# Reading a nanobody interface through its mutations

The target is a peptidase inhibitor family I36 protein from Streptomyces.

Target sequence: MTSIKIRTFAVALATIGATTLTASSAQAAQQGYDCDTGYVCFYSGPNGTGTRCAWLVDDPDWQGGNIQCNAFSVPRSIYNMGVAGYPDHIAYYQETDYVNRKGCTAPGQYGNLAGTYSIRSHKWHRSC

Starting nanobody, numbered sequentially rather than by an antibody scheme: EVQLVESGGGLVQAGGSLRLSCVASGITLKDRIVAWYRQPPGNERDWVATIFRDILEYADSVKGRFTVSRDNAKNTLYLQMNSLEPEDTATYYCWDRQTDIWGQGTLVTVSS

Backbone model:
């Protein structure tokens, strides 16, 4: 089972930040995360640092096809800014085509990944 | 029932232009995350472009040549394809993220 650090306590009570950001967005930005509404963001470093890759859609192969972002293969942190009412959970997978699921985040969740596996695909779902 | 119906595909010479349409029924496209994908013959489906509100995103291979747009009054998503190349040959699909529904596709063939 892939573990992800979830910072649930800091998110729930923060005030709404900029016009498009929730209270959790303001708290995540204070912790170093930057991710726009609708996207999932993966980062090459911990705590939202390093190079950012951001997606509005599924990507069946981070390294192939029409490349949306392939700046790194081993993400160290994640921030899910999925939109409520949509498939807004992100599952991420070690292999292409959504094979070998390593973890999943709910909308608003951010935190560090184990950093011990590569990710080749991700898909939006309604739940984990 | 939710349906997405693509049209506008056909045979075109390299350097030519084509506009694809995706007409939606059972959903309203305004403010939704909707995208164009393509599947080249014998290959996997690849992302092409996304529209979400006023955000437009494009695959690097099509930037500057393709434009995605939406006509809310007609509930229709468009893909304007200019400077077409043989590598653009594919079946083009529209996709709605909220429902995870695909259209049936429209074939684009670009001849040299």
């Amino acid at each position: 089972m892939t573990s992800i650090k979830i910072r649930t306590f800091a998110v729930a009570l923060a005030t709404i930040g900029a016009t498009t950001l929730t209270a959790s967005s303001a708290q995540a930005a204070q912790q170093g995360y930057d991710c726009d509404t609708g996207y999932v963001c993966f980062y090459s470093g911990p705590n939202g640092t390093g190079t950012r890759c951001a997606w509005l859609v599924d990507d069946p192969d981070w390294q192939g096809g029409n490349i949306q972002c392939n700046a790194f293969s081993v993400p160290r942190s994640i921030y899910n800014m999925g939109v409520a009412g949509y498939p807004d959970h992100i599952a991420y997978y070690q292999e292409t085509d959504y094979v070998n699921r390593k973890g999943c985040t709910a909308p608003g969740q951010y935190g560090n990944l184990a950093g011990t596996y590569s990710i080749r695909s991700h898909k939006w779902h309604r739940s984990c | 029932e939710v349906q997405l119906v693509e049209s506008g595909g056909g045979l075109v010479q390299a350097g030519g232009s084509l506009r694809l349409s995706c007409v939606a029924s059972g959903i309203t496209l305004k403010d939704r995350i909707v995208a164009w994908y393509r599947q080249p013959p014998g290959n996997e489906r690849d992302w092409v472009a996304t529209i979400f509100r006023d955000i437009l995103e494009y695959a690097d291979s099509v930037k500057g040549r393709f434009t995605v747009s939406r006509d809310n009054a007609k509930n229709t998503l468009y893909l304007q394809m200019n400077s077409l190349e043989p590598e653009d040959t594919a079946t083009y699909y529209c996709w709605d993220r909220q429902t995870d529904i695909w259209g049936q596709g429209t074939l684009v063939t670009v001849s040299s």

All structures and outcomes here are computed, not measured, and real binding may differ.

## Step 1: Phe52Ile

We begin with Phe52Ile in the binder's CDR2, where phenylalanine packs against target Leu56. The resulting binder is predicted to be far looser than the starting design.

The variant has no reliable pose, so we cannot read its contacts. Isoleucine is also hydrophobic, but its branched shape may be a poor substitute for a flat ring. Phe52 stays.

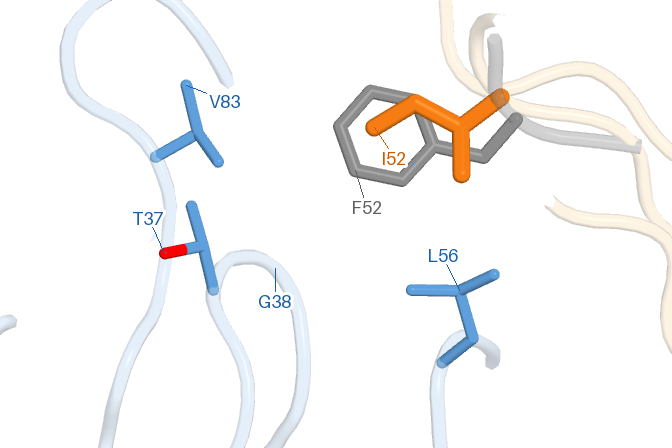
Phe52Ile near target Gly38, Leu56 and Val83, with the old side chain gray, the new one orange and target residues blue. Each close-up shows one of several predicted models, with close polar atoms joined by dashes; a bond that most other predictions lack is treated as absent in the text.

## Step 2: Ile33Val

In CDR1, binder Ile33 lies against target Leu56 and Tyr86. It would seem that Ile33Val leaves predicted affinity higher.

Valine still touches Leu56 but not Tyr86, and binder Tyr37 loses its hydrogen bond to the backbone of target Asp58. These losses do not explain the gain, though a smaller side chain may relieve crowding. Val33 is carried forward.

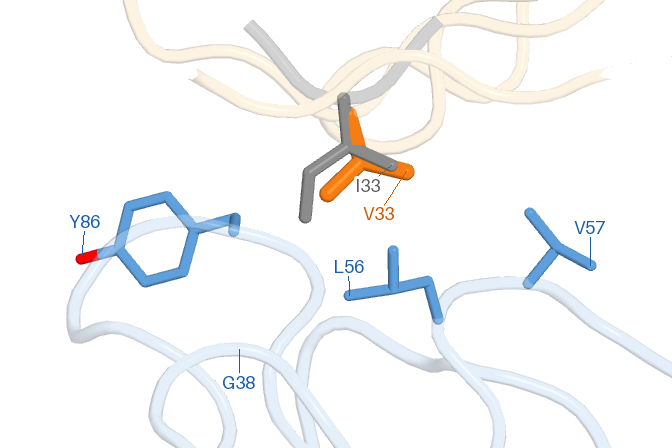
Ile33Val beside target Leu56, Val57 and Tyr86.

## Step 3: Arg97Leu

Binder Arg97, in CDR3, hydrogen-bonds to the backbone of target Gly38 and Leu56 and rests on Pro87 and Trp124. With Arg97Leu present, the binder's hold is expected to loosen greatly.

No dependable pose emerges. Leucine's side chain cannot donate hydrogen bonds, so it probably leaves the target's backbone carbonyls without a partner. We keep Arg97.

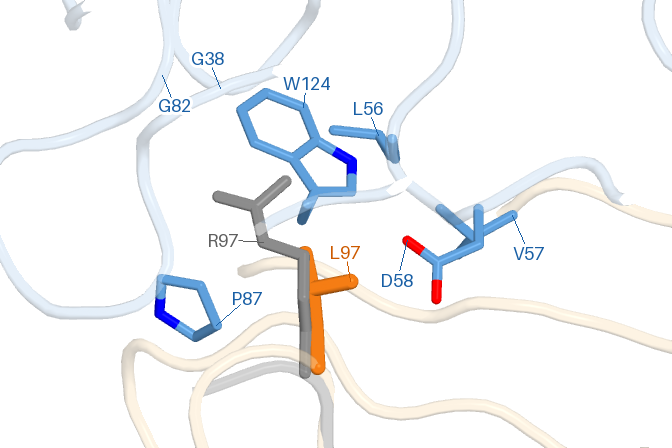
Arg97Leu, laid onto the earlier design's pose, with target Gly38, Leu56, Pro87 and Trp124.

## Step 4: Phe52Tyr

Next is Phe52Tyr. In the best design so far, this CDR2 ring contacts target Gly38, Leu56 and Val83. The resulting binder is predicted to be looser.

Tyrosine retains only the Leu56 contact. Its hydroxyl may fit poorly in these largely nonpolar surroundings, although keeping a ring costs less than isoleucine did. Phe52 remains.

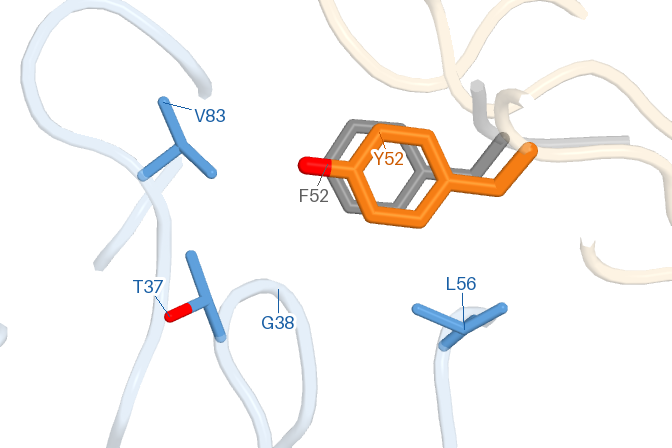
Phe52Tyr among target Gly38, Leu56 and Val83.

## Step 5: Glu57Tyr + Trp95Ser

Binder Glu57, in CDR2, hydrogen-bonds to and packs against Tyr39 on a target strand. Binder Trp95, in CDR3, covers target Val57 and Asp58. Glu57Tyr + Trp95Ser appears to leave predicted affinity far lower.

The complex cannot be modelled with confidence. One mutation removes a carboxylate and the other a broad packing surface, and either could be responsible. Neither is kept.

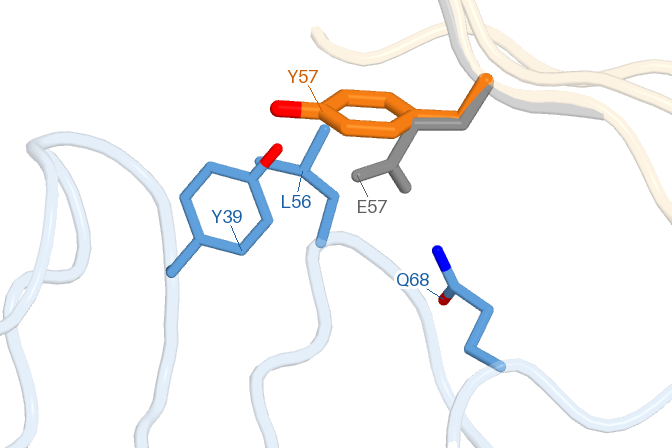
Glu57Tyr, laid onto the earlier design's pose, near target Tyr39, Leu56 and Gln68.

## Step 6: Thr50Asn + Gln98Lys

Binder Thr50, in CDR2, touches target Leu56 and Val57. In CDR3, Gln98 packs on target Tyr86 and Pro87 and makes a backbone hydrogen bond with Arg126. Provided Thr50Asn + Gln98Lys is present, the modelled hold loosens.

Asn50 loses Leu56 and Lys98 loses Pro87, while their other contacts survive. Asparagine may be too polar for its aliphatic neighbours, and lysine may be unwelcome near target Arg126. We cannot separate the effects, and both mutations are dropped.

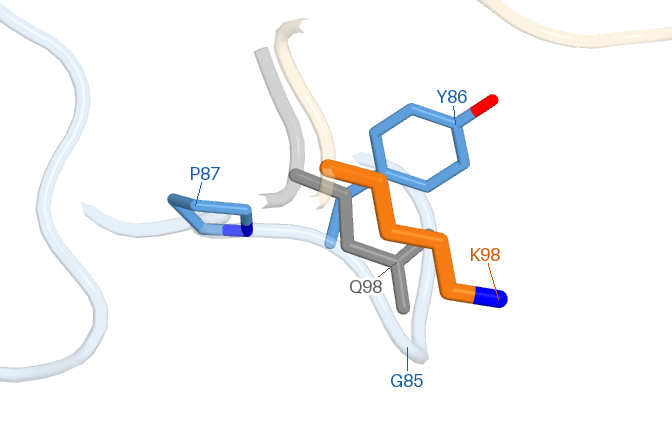
Gln98Lys beside target Gly85, Tyr86 and Pro87.

## Step 7: Ala59Asn + Asp100Leu

Now we evaluate Ala59Asn + Asp100Leu. Binder Ala59, in CDR2, rests against target Asn66. Asp100, in CDR3, forms a salt bridge with target Lys123 but also sits near the like-charged Asp58. The resulting binder is predicted to be looser than the best design so far.

Asn59 adds a hydrogen bond to Asn66, and Leu100 packs on Pro87. However, the salt bridge goes, and binder framework residues Asp46 and Trp47 lose their hydrogen bonds to Asn66, with Asp46 also leaving Gly65. The new contacts apparently fail to repay those losses, and the pair is set aside.

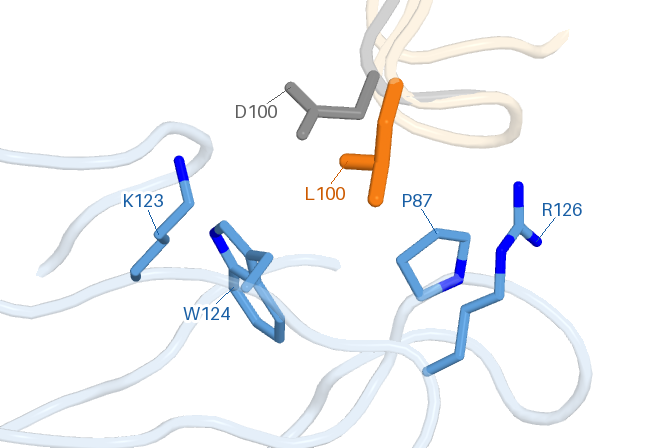
Asp100Leu with target Pro87, Lys123, Trp124 and Arg126.

## Step 8: Glu57Gln

We return to binder Glu57 and its hydrogen bond with target Tyr39. It would seem that Glu57Gln leaves predicted affinity much lower.

The variant finds no convincing pose. Glutamine has nearly the same shape as glutamate but no charge, which suggests that the carboxylate matters, perhaps as a stronger acceptor for the tyrosine hydroxyl. Glu57 stays.

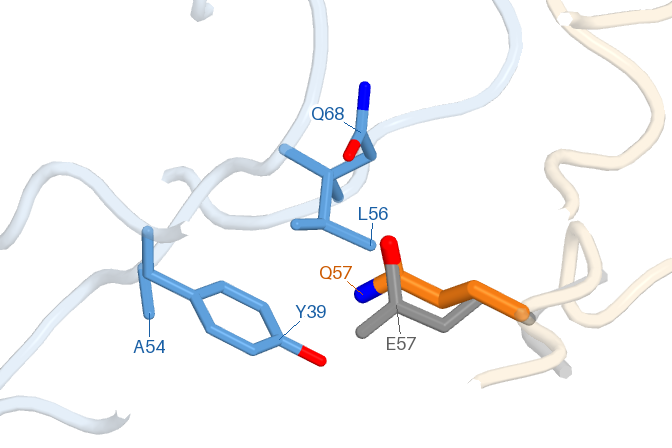
Glu57Gln near target Tyr39, Ala54, Leu56 and Gln68.

## Step 9: Glu57Arg

Glu57Arg reverses the charge of the same CDR2 residue facing target Tyr39. With it in place, the binder's hold is expected to loosen sharply.

Again the pose is uncertain. Arginine is longer and donates hydrogen bonds rather than accepting them, so it probably cannot take over glutamate's role. The mutation is discarded.

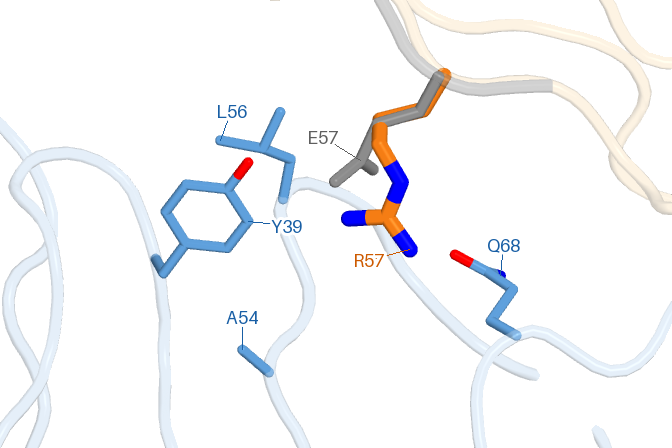
Glu57Arg near target Tyr39, Ala54, Leu56 and Gln68.

## Step 10: Leu29Ile + Glu57Lys

Here we evaluate Leu29Ile + Glu57Lys. Binder Leu29, in CDR1, has no consistent target contact, whereas Glu57 engages target Tyr39. The resulting binder is predicted to be far looser.

No trustworthy pose is found. Given the single mutations at position 57, losing the carboxylate is the likelier cause, but Leu29Ile is not tested alone. Neither goes forward.

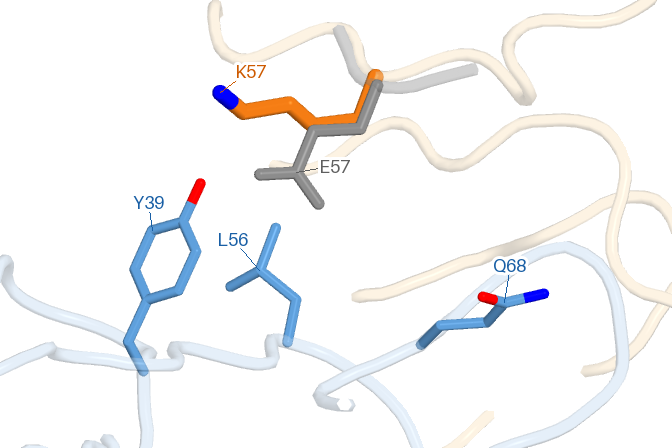
Glu57Lys near target Tyr39, Leu56 and Gln68.

## Step 11: Arg97Lys + Gln98Met

In CDR3, binder Arg97 bonds to the backbone of target Gly38 and Leu56 and packs on Pro87 and Trp124. Its neighbour Gln98 contacts target Tyr86, Pro87 and Arg126. Arg97Lys + Gln98Met appears to leave predicted affinity far higher.

Lys97 keeps the Leu56 hydrogen bond, gives up Gly38, and lies against Tyr86 and Trp124. Met98 packs on Gly85 and Tyr86, preserving the backbone bond with Arg126. Binder Val33 gains packing and a backbone hydrogen bond with Tyr86, while it and Thr50 lose touch with Leu56.

The interface thus gathers around target Tyr86, whose ring plausibly suits methionine and the hydrocarbon stem of lysine. Neither mutation can take the credit alone, and both are carried forward.

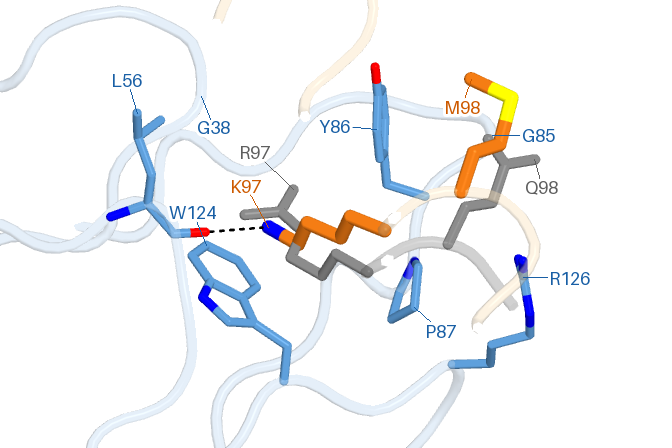
Arg97Lys + Gln98Met with target Leu56, Gly85, Tyr86, Trp124 and Arg126.

## Step 12: Ile55Tyr

Binder Ile55, in CDR2, only grazes target Tyr39. Provided Ile55Tyr is present, the modelled hold tightens.

Tyr55 packs against target Asp36 and Tyr39. Elsewhere, binder Thr50 regains Leu56, and framework Asp60 gains packing and a backbone-to-backbone hydrogen bond with target Ile67, although binder Asp46 loses its bond to Asn66. The larger ring probably reaches surface that isoleucine could not. Tyr55 joins the best design so far.

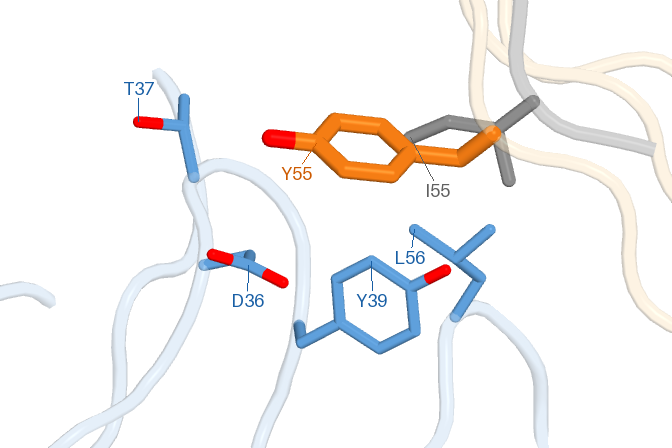
Ile55Tyr beside target Asp36, Thr37 and Tyr39.

## Step 13: Glu57Ala

We now evaluate Glu57Ala, with binder Glu57 still bonded to and packed against target Tyr39. The resulting binder is predicted to be much looser than the best design so far.

Alanine makes no lasting contact with the target. Since it adds neither bulk nor charge, the loss most likely reflects what glutamate supplied, which Tyr55 does not seem to replace. Glu57 is retained.

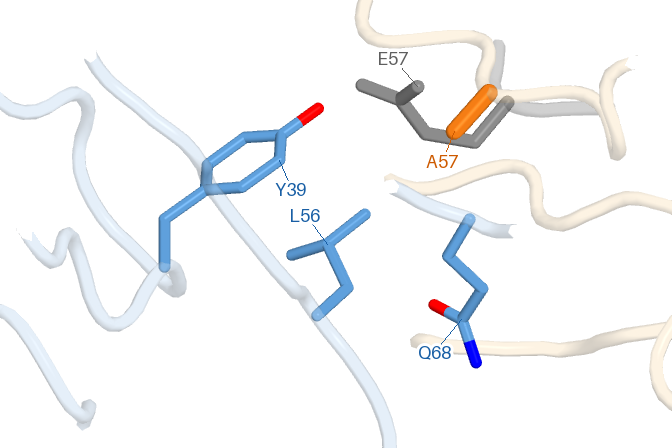
Glu57Ala near target Tyr39, Leu56 and Gln68.

## Step 14: Asp31Glu + Phe52Leu

Binder Asp31, in CDR1, just brushes target Tyr86, while Phe52 in CDR2 packs on target Leu56. It would seem that Asp31Glu + Phe52Leu leaves predicted affinity far lower.

Glu31 remains marginal and Leu52 still touches Leu56, but binder Asp60 loses its contacts with target Ile67. Binder Glu44 also moves away from the like-charged target Asp97, hinting at a shifted pose. Losing the ring would fit Step 1, though Asp31Glu may contribute. Both are dropped.

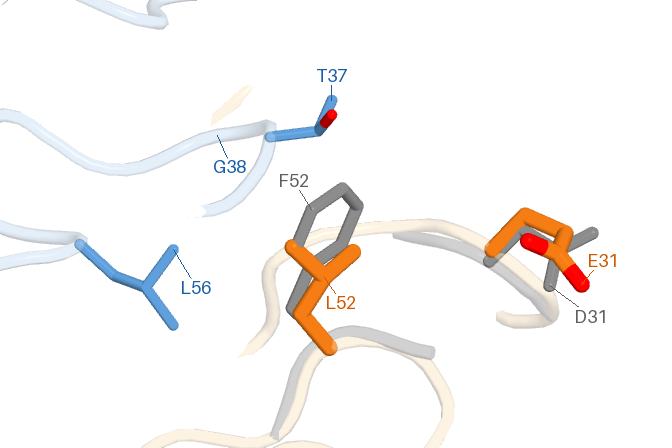
Asp31Glu + Phe52Leu with target Thr37, Gly38 and Leu56.

## Step 15: Asp31Leu + Val33Tyr

Both positions lie in CDR1. Binder Asp31 hardly reaches target Tyr86, whereas Val33 packs against it and makes a backbone hydrogen bond. With Asp31Leu + Val33Tyr present, the binder's hold is expected to loosen greatly.

Leu31 stays peripheral. Tyr33 hydrogen-bonds to the backbone of target Leu56 and Val57 and packs on these and Tyr86. Binder Thr50 and Phe52 also gain contacts. Yet Lys97 loses its bond to Leu56, and Trp95 leaves Val57. The bulky ring may displace CDR3, though its effect is not isolated. Added contacts need not mean a better design, and neither mutation is kept.

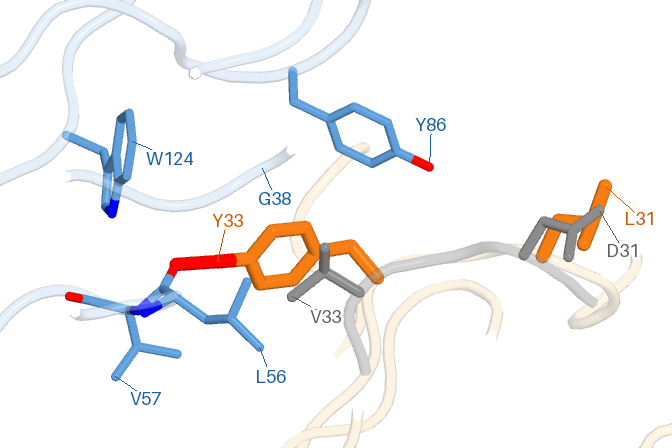
Asp31Leu + Val33Tyr with target Leu56, Val57 and Tyr86.

## Step 16: Lys97Leu

Consider Lys97Leu in CDR3, where lysine bonds to the backbone of target Leu56 and lies against Tyr86 and Trp124. The resulting binder is predicted to be far looser.

As in Step 3, leucine yields no reliable pose. Hydrophobic packing alone seems insufficient where arginine and lysine offer a charged hydrogen-bond donor. Lys97 stays.

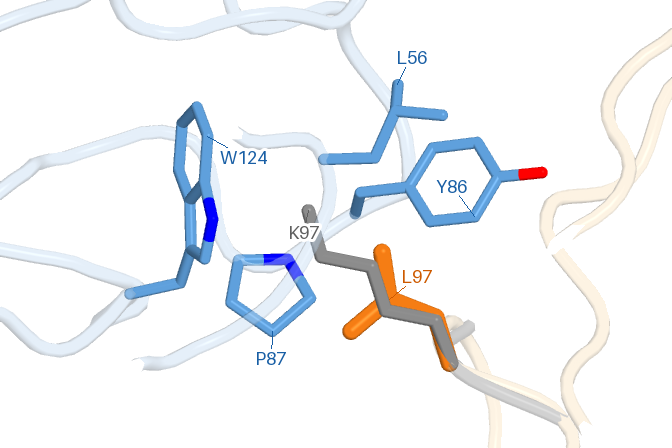
Lys97Leu, laid onto the earlier design's pose, with target Leu56, Tyr86, Pro87 and Trp124.

## What the target wants from a binder

The best design overall comes from Step 12 and carries Ile33Val + Ile55Tyr + Arg97Lys + Gln98Met. It is predicted to bind far more tightly than the starting design, with a confidently modelled interface.

Final sequence: EVQLVESGGGLVQAGGSLRLSCVASGITLKDRVVAWYRQPPGNERDWVATIFRDYLEYADSVKGRFTVSRDNAKNTLYLQMNSLEPEDTATYYCWDKMTDIWGQGTLVTVSS

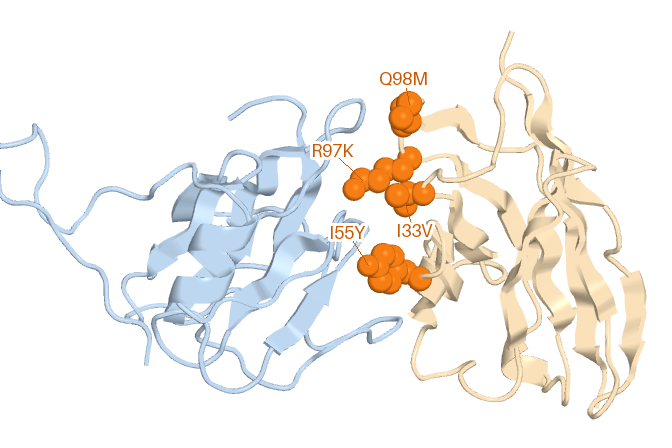
The whole final complex, with the target pale blue, the binder pale orange and side chains that differ from the start as orange spheres.

Around target Tyr39, the predictions favor glutamate at binder position 57 and tyrosine at 55. Against target Leu56, they favor phenylalanine at 52. Around target Tyr86, they favor a compact valine at 33 and the pairing of Lys97 with Met98, in which a long, positive side chain at 97 reaches the backbone of Leu56.

Binder Thr50 and Trp95 add packing on target Leu56 and Val57, respectively, while Asp46, Trp47, Ala59, Asp60 and Ser61 engage the target loop from Asn66 to Gln68. These residues look worth preserving, though none is tested alone.

The predictions argue against replacing Glu57, even with glutamine, against leucine at 97, and against an aliphatic side chain or an added hydroxyl at 52. More tentatively, they discourage bulk at 33 and any new contact won at the expense of existing backbone hydrogen bonds.